The target, a CUB domain of human seizure protein 6 homolog: CSGEITDSAGVVLSPNWPEPYGRGQDCIWGVHVEEDKRIMLDIRVLRIGPGDVLTFYDGDDLTARVLGQYSGPRSHFKLFTSMADVTIQFQSDPGTSVLGYQQGFVIHFFEV

The starting design, a 63-residue minibinder: GKEEIEEMIRELEDIKRRLSRILKRVGAKLSADPISIDLINIFLEVGVIIADIINAIMLLEAQ

Modelled complex:
């Protein structure tokens, strides 16, 4: 559930989507576009548990500025990078917490 | 009763399996044309239906 993506458009999905994702996930994706371009992230679905975290870093690693950090469900929204790279990290609580829906997320990205 | 709930679950599981086959086919088309807005929308619509069926099954199992 990790990798580097150099496509100008694509989709990043939670593990097993549309099936529920598992506990104890730590997934890291890097998305890289042309240096003079930026990335629009269209978060079409975000339905994760309150103890799970989806973080967007405005750059090519986890030391970059946090563009956004989300737990729990959220309506459709968009993010725009200031860099030609974004790092996306999904962490699901490894504990035994009883959670409702763990449907996951769908992120459609475009070079802009 | 319980037997009726189990039958509803079986029916929902069958629908889910059929939709999953469609989603796989749409996913293959999307992989070949990842900037297609139409394909991404179809992929999302079918996927969300599957996710909602999974939720319904979970609720029925809690009866």
């Amino acid at each position: 559930c990790s990798g580097e993506i150099t496509d100008s458009a694509g989709v990043v999905l939670s593990p097993n989507w549309p099936e529920p994702y598992g506990r104890g996930q730590d997934c890291i994706w890097g998305v890289h576009v042309e240096e003079d371009k930026r990335i629009m992230l269209d978060i079409r679905v975000l339905r994760i548990g309150p103890g799970d975290v989806l973080t967007f870093y405005d750059g090519d690693d986890l030391t970059a500025r946090v563009l956004g950090q989300y737990s729990g469900p959220r309506s459709h929204f968009k993010l725009f990078t200031s860099m030609a790279d974004v790092t996306i990290q999904f962490q699901s609580d490894p504990g035994t917490s009883v959670l409702g829906y763990q449907q996951g997320f769908v992120i459609h990205f475009f070079e802009v | 009763g319980k037997e009726e709930i189990e039958e509803m679950i079986r029916e929902l599981e069958d629908i889910k399996r059929r939709l999953s086959r469609i989603l796989k086919r749409v996913g293959a088309k999307l992989s070949a044309d990842p900037i297609s807005i139409d394909l991404i929308n179809i992929f999302l619509e079918v996927g969300v239906i599957i996710a909602d069926i999974i939720n319904a099954i979970m609720l029925l199992e809690a009866q």

The site combines a face of β-strands with a neighboring loop. The target's strands present small or aliphatic residues (A9, L13, V106), polar ones (R44, Q103) and the rings of H108 and F110, while the loop contributes W17, P18, E19 and P20.

The binder meets this surface with two helices and the loop between them. From helix 1, K16 forms a salt bridge with target E19, and L23 rests on target P18. P34 and I35 in the binder's loop lie against target A9, and helix 2 supplies a mostly hydrophobic stripe from I37 to I54.

All structures, and the direction of every change in binding, are computed predictions that have not been checked by experiment. Each trial is compared with the baseline, the best design up to that point.

## Trial 1: I35R and I37Q

With I35R in the binder's loop and I37Q in helix 2, predicted affinity increases greatly. I35 touches only target A9. Arginine keeps that contact, lies against target F110 and hydrogen-bonds to the backbone of target E111. Q37 gives up the isoleucine's packing against F110 and only grazes target R44, H108 and F110, while binder L44 gains a contact with target W17.

Arginine plausibly suits this spot because its long stem can cover a ring while its tip donates a hydrogen bond, although the two mutations cannot be credited separately. Both enter the baseline.

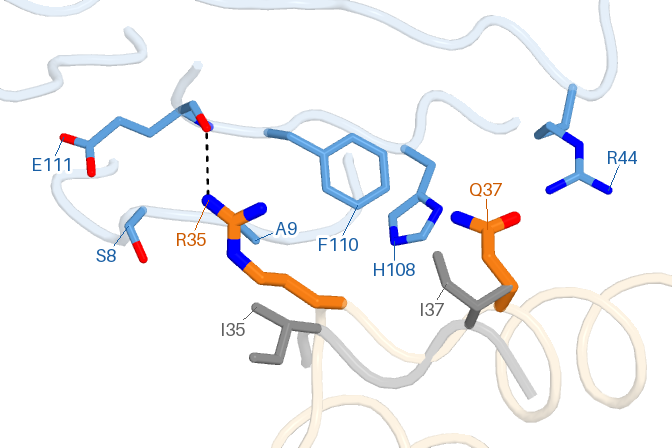
I35R and I37Q near target A9, R44, H108, F110 and E111, with old side chains in gray, new ones in orange and target residues in blue. In every panel, a dashed line is a polar contact in that particular model; the text goes by what most predictions agree on, which may be fewer bonds.

## Trial 2: R35D

R35D, at the same loop position, is predicted to be very harmful. Aspartate hardly reaches target A9 and F110, and the hydrogen bond to the target E111 backbone disappears. Elsewhere, binder L30 loses its baseline contact with target V11, and binder L44 leaves target W17. A short, acidic side chain probably fails to replace either the arginine's packing surface or its donor groups, and it may be repelled by E111. R35 stays.

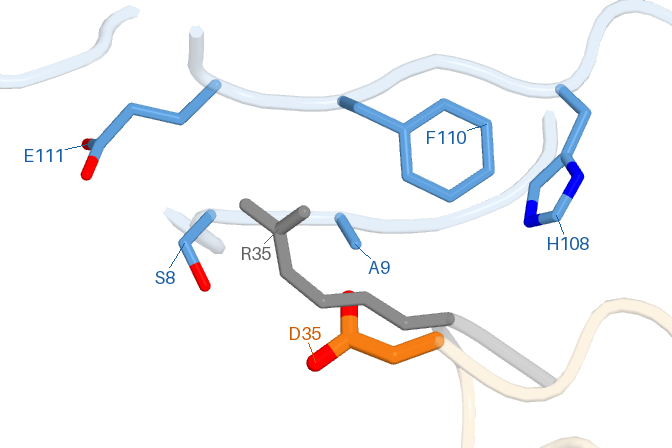
R35D beside target S8, A9, F110 and E111.

## Trial 3: P34V and F43L

The pairing of P34V in the loop with F43L in helix 2 comes out behind in the prediction. Valine preserves the proline's contact with target A9 and its backbone hydrogen bond to target H108, and adds target G10. Leucine reaches only target W17, whereas F43 spans both L13 and W17. Three other contacts go: binder L30 with target V11, binder R35 with the target E111 backbone, and binder L44 with W17.

A more flexible loop, a smaller side chain at 43, or both could be responsible. Neither mutation is kept.

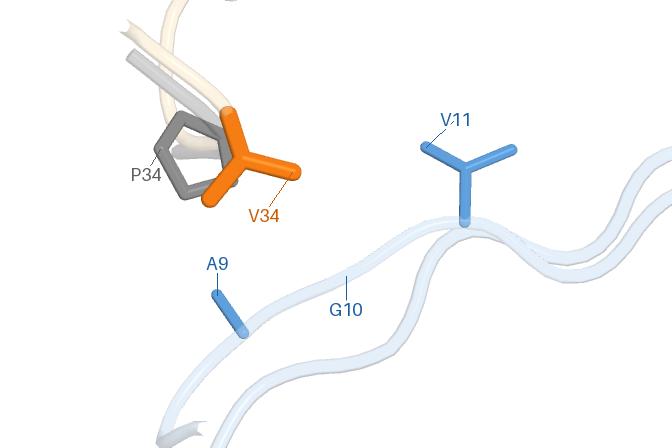
P34V next to target A9, G10 and V11.

## Trial 4: I54L and N55E

Introducing I54L and N55E, late in helix 2, leaves predicted affinity about the same. Position 54 exchanges packing against target E19 for packing against target Y101. N55 only brushes target G100, and E55 has no persistent partner. Trading one contact for another and dropping a marginal one may amount to little net change. The baseline keeps I54 and N55.

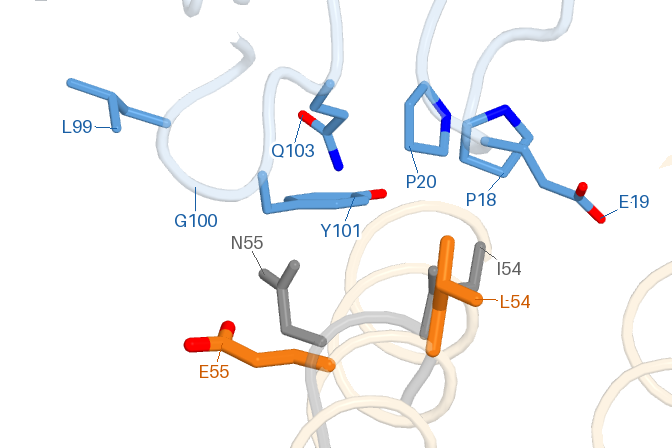
I54L and N55E near target E19, P20, G100 and Y101.

## Trial 5: I40E

The modelled interaction gets much weaker with I40E in helix 2. Isoleucine sits against target H108, but glutamate only skims target V11. Binder P34 loses its hold on both target A9 and H108, and binder L30 parts from V11.

A new backbone hydrogen bond from binder A51 to target Q103 and a salt bridge from binder D52 to target R47 do not compensate. The pattern suggests that the binder shifts to avoid burying a charge. The mutation is dropped.

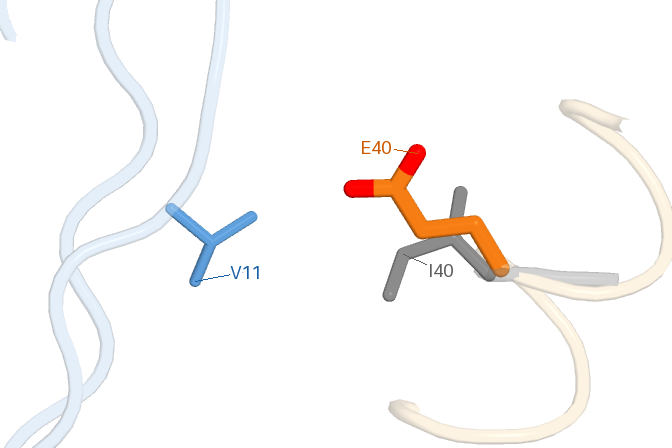
I40E near target V11, with the old binder laid onto the new pose.

## Trial 6: I49T

I49T, also in helix 2, is predicted to be helpful. Neither residue makes a lasting contact with the target, and the one change elsewhere is that binder L44 no longer touches target W17. The contacts therefore do not explain the gain. T49 joins the baseline.

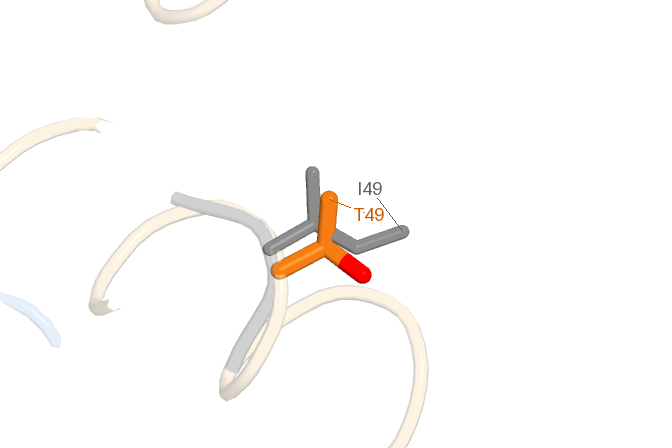
I49T, with no target residue close enough to be drawn.

## Trial 7: L23M

When L23M is made in helix 1, predicted affinity decreases. Methionine retains the leucine's contact with target P18 and extends to target W17, but binder R35 loses a hydrogen bond that it makes to the backbone of target S8 in the baseline. That loss, or the cost of ordering a more flexible side chain, may outweigh the added packing. L23 is retained.

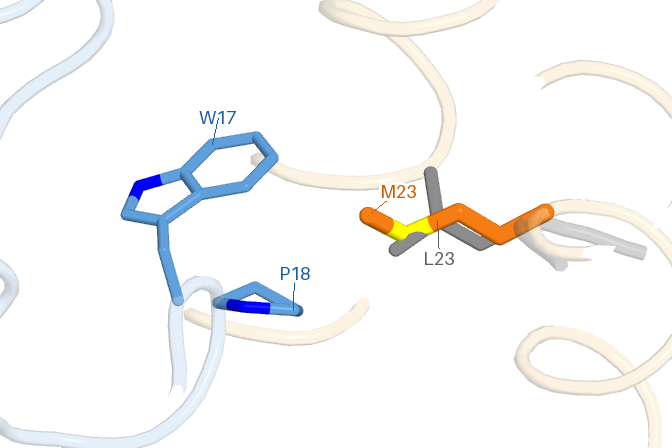
L23M beside target W17 and P18.

## Trial 8: I40T and M58Q

Two helix 2 mutations, I40T and M58Q, together come out far behind in the prediction. Threonine still lies against target H108 and even hydrogen-bonds to it. Position 58 merely swaps a faint contact with target Y101 for one with target P20. Meanwhile, binder L30 loses target V11, and binder R35 loses both target A9 and its bond to the target S8 backbone.

Given the result for I40E, reduced hydrophobic bulk at 40 is a reasonable suspect, but a contribution from M58Q cannot be excluded. The baseline is unchanged.

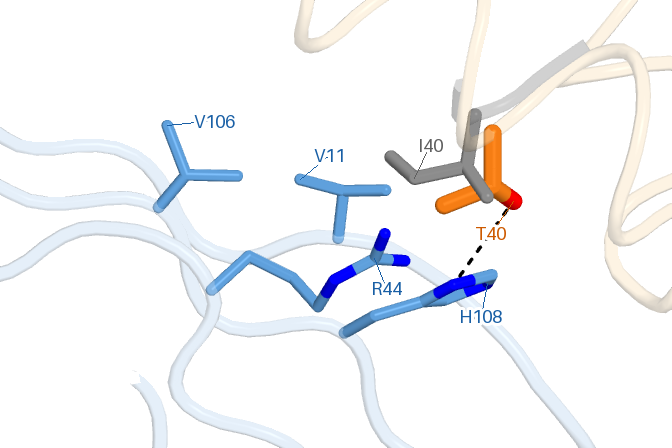
I40T among target V11, R44, V106 and H108.

## Trial 9: L44I and A51Q

With L44I and A51Q in helix 2, the modelled interaction gets stronger. Binder I44 fits against the same target residues as the leucine, R44 and V106. The change at 51 is more visible: alanine touches only target Q103, whereas glutamine packs against target P18 and Q103 and hydrogen-bonds to the backbone of each. Binder I54 gives up a contact with target P20.

An amide can both donate and accept hydrogen bonds, which may suit it to bridging two segments of target backbone. Neither mutation is tested alone, and both pass into the baseline.

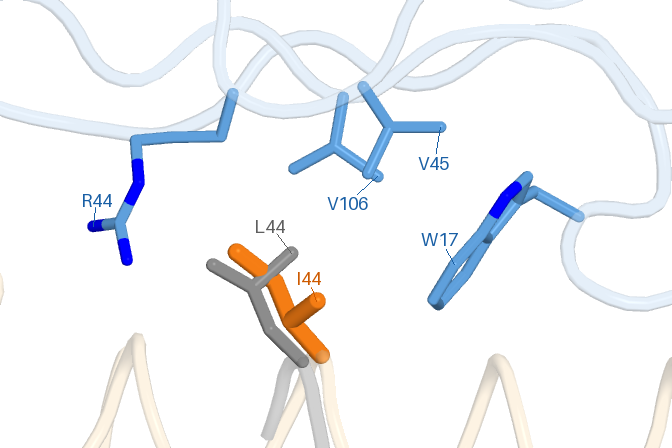
Binder mutation L44I facing target W17, R44, V45 and V106.

## Trial 10: Q51L

Predicted affinity decreases with Q51L. Leucine keeps the packing against target P18 and Q103 and adds target W17, but its side chain cannot make either hydrogen bond. Because the two residues are similar in size, the comparison suggests that the amide's bonds are worth more here than extra hydrophobic contact. Q51 remains.

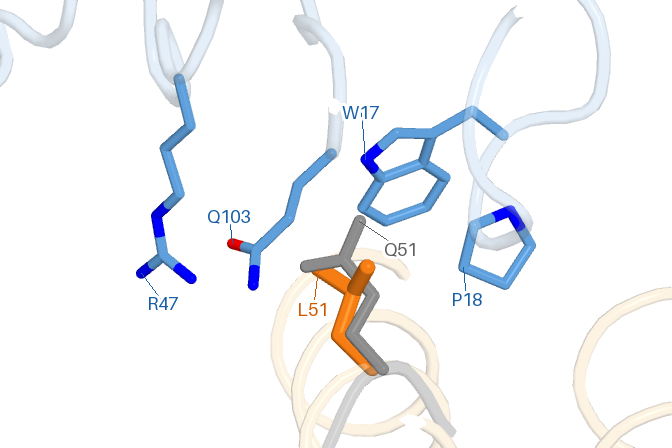
Q51L near target W17, P18, R47 and Q103.

## Trial 11: I40Y

I40Y places an aromatic ring on helix 2 and is predicted to be harmful. Tyrosine maintains contact with target H108, leans on target R44 and hydrogen-bonds to the backbone of target D42 and R44. Binder I44 also gains target V45, while binder R35 loses target A9.

The added contacts do not account for a loss. One possibility is that the bulky ring disturbs the seating of the nearby binder loop, and that compact, nonpolar isoleucine fits better. The baseline keeps I40.

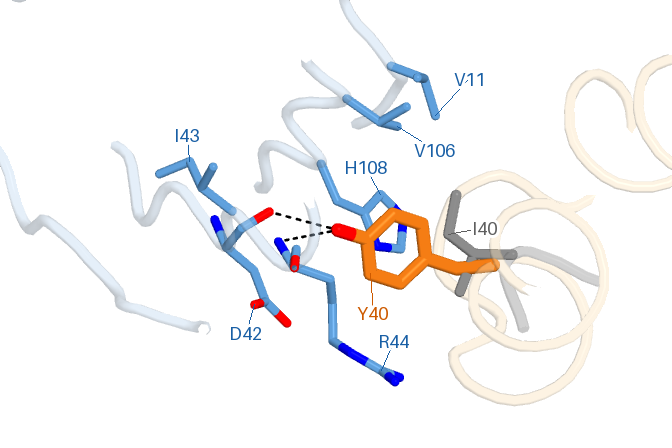
I40Y with target D42, R44, V106 and H108.

## Trial 12: N55D

N55D in helix 2 is predicted to be harmless but brings no clear gain. Asparagine passes lightly over target G100 and Q103, and aspartate forms a hydrogen bond to Q103. At the rim of an interface, such a bond may do little more than replace one to water. As with the pair containing N55E, the change is not carried forward.

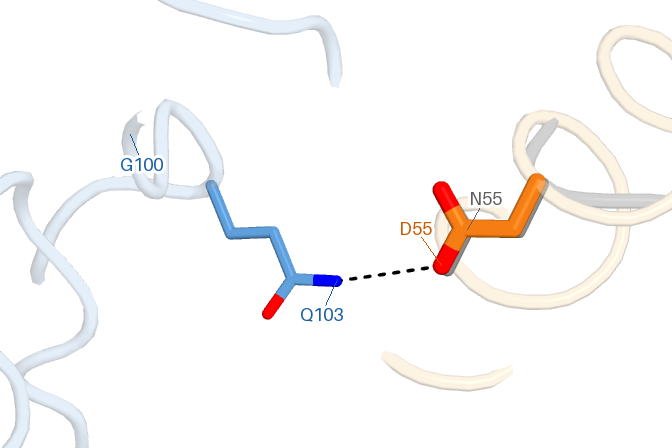
N55D beside target G100 and Q103.

## Trial 13: I44F and I54E

Combining I44F and I54E in helix 2 makes the modelled interaction much weaker. Phenylalanine still meets target R44 but exchanges target V106 for V45. E54 loses the isoleucine's packing against target E19 and finds no stable substitute. Binder L30 comes away from target V11, and the backbone bond from binder P34 to target H108 is lost.

The ring may be too large for the space over V106, and the glutamate may be repelled by E19. Their shares are unresolved, and both mutations are discarded.

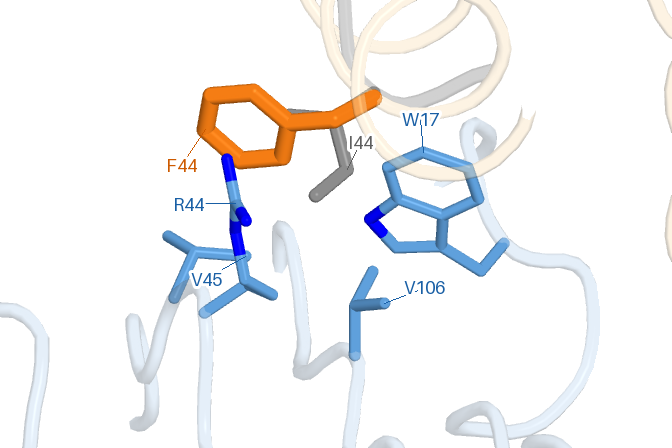
Binder mutation I44F near target W17, R44, V45 and V106.

## Trial 14: L30S

L30S in helix 1 comes out far behind in the prediction. Leucine covers target V11 in the baseline, but the serine variant cannot be placed reliably on the target, so its contacts are unknown. A small polar residue presumably removes hydrophobic packing that helps to seat the binder or maintain its shape. L30 stays.

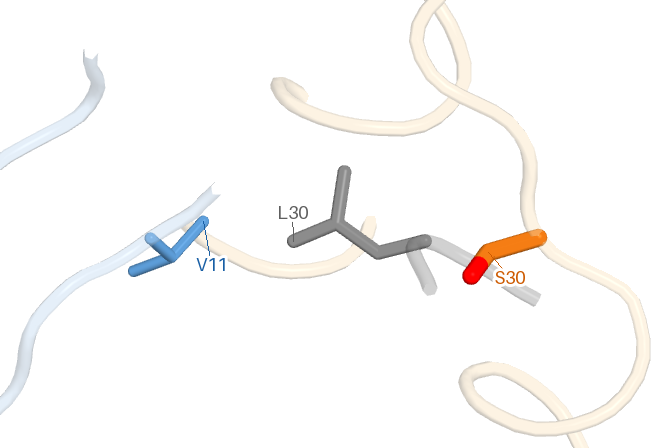
L30S near target V11, with the variant laid onto the earlier design's pose.

## Trial 15: I44K and I54Q

With I44K and I54Q in helix 2, predicted affinity decreases. Lysine lies against target V45 in place of target R44 and V106, and Q54 keeps only a glancing contact with target E19. Binder Q37 gains a hydrogen bond to target R44, and binder I40 gains packing against target R44 and F110. However, binder L30 again loses target V11, and binder P34 its backbone bond to target H108.

A positive charge close to target R44 is plausibly unfavorable, although reduced packing at 54 could also matter. Neither mutation is adopted.

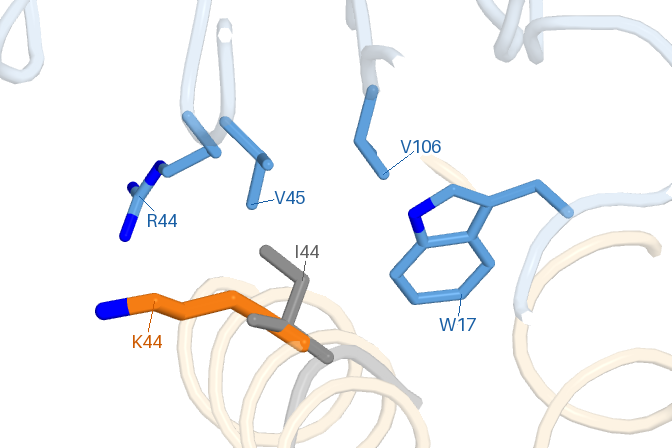
Binder mutation I44K alongside target W17, R44, V45 and V106.

## Trial 16: L30Y and F43L

L30Y in helix 1, together with F43L in helix 2, is predicted to be very harmful. In the baseline, L30 touches target V11, and F43 covers target L13 and W17. The variant yields no dependable binding arrangement for comparison. Since the earlier variant containing F43L could still be positioned, crowding by tyrosine is a possible cause, but neither mutation is isolated. The baseline stands.

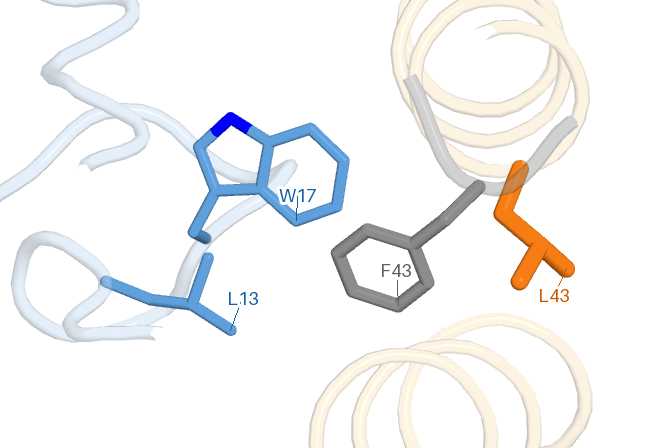
F43L with target L13 and W17.

## What the target asks of a binder

The best design overall carries I35R, I37Q, L44I, I49T and A51Q. It comes out far ahead of the start in the prediction, and its interface is modelled with confidence.

Its sequence: GKEEIEEMIRELEDIKRRLSRILKRVGAKLSADPRSQDLINIFIEVGVTIQDIINAIMLLEAQ

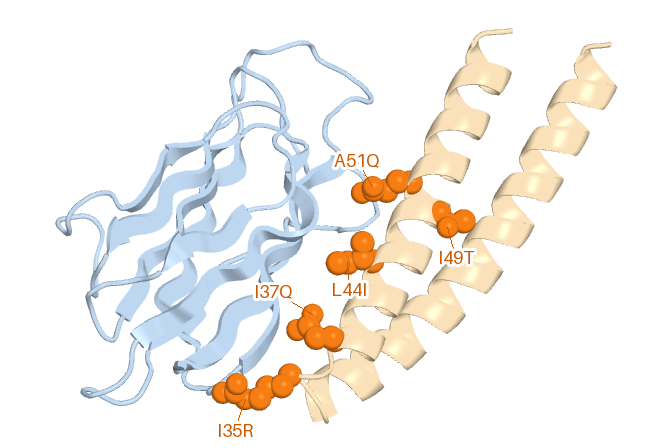
The whole final complex, with the target in pale blue, the binder in pale orange and side chains that differ from the start as orange spheres.

The predictions favor medium-sized aliphatic side chains over the target's strands: binder L30 on V11, I40 on H108, and I44 on target R44 and V106. Binder F43 spans target L13 and W17, and binder P34 holds the loop against target A9 and H108, although the evidence at 34, 43 and 44 comes only from paired mutations. Along the target's loop, leucine is preferred to methionine at binder position 23, and an aliphatic residue appears suitable at 54. Binder K16, N41 and I50 also make contacts but are untested.

On either side of this hydrophobic center, the favored design uses long polar side chains that both pack and bond to target backbone: R35 reaches target S8 and E111, and Q51 bridges target P18 and Q103. Threonine is preferred to isoleucine at binder position 49 for no evident reason, and position 55 appears tolerant.

In the binder, the predictions argue against an acid at 35 or 40, serine at 30, tyrosine at 40 and leucine at 51, and less certainly against a bulky or charged residue at 44. Many variants with lower predicted affinity gain a local contact while losing others around binder L30, P34 or R35, so a mutation is best judged by its effect on the whole interface.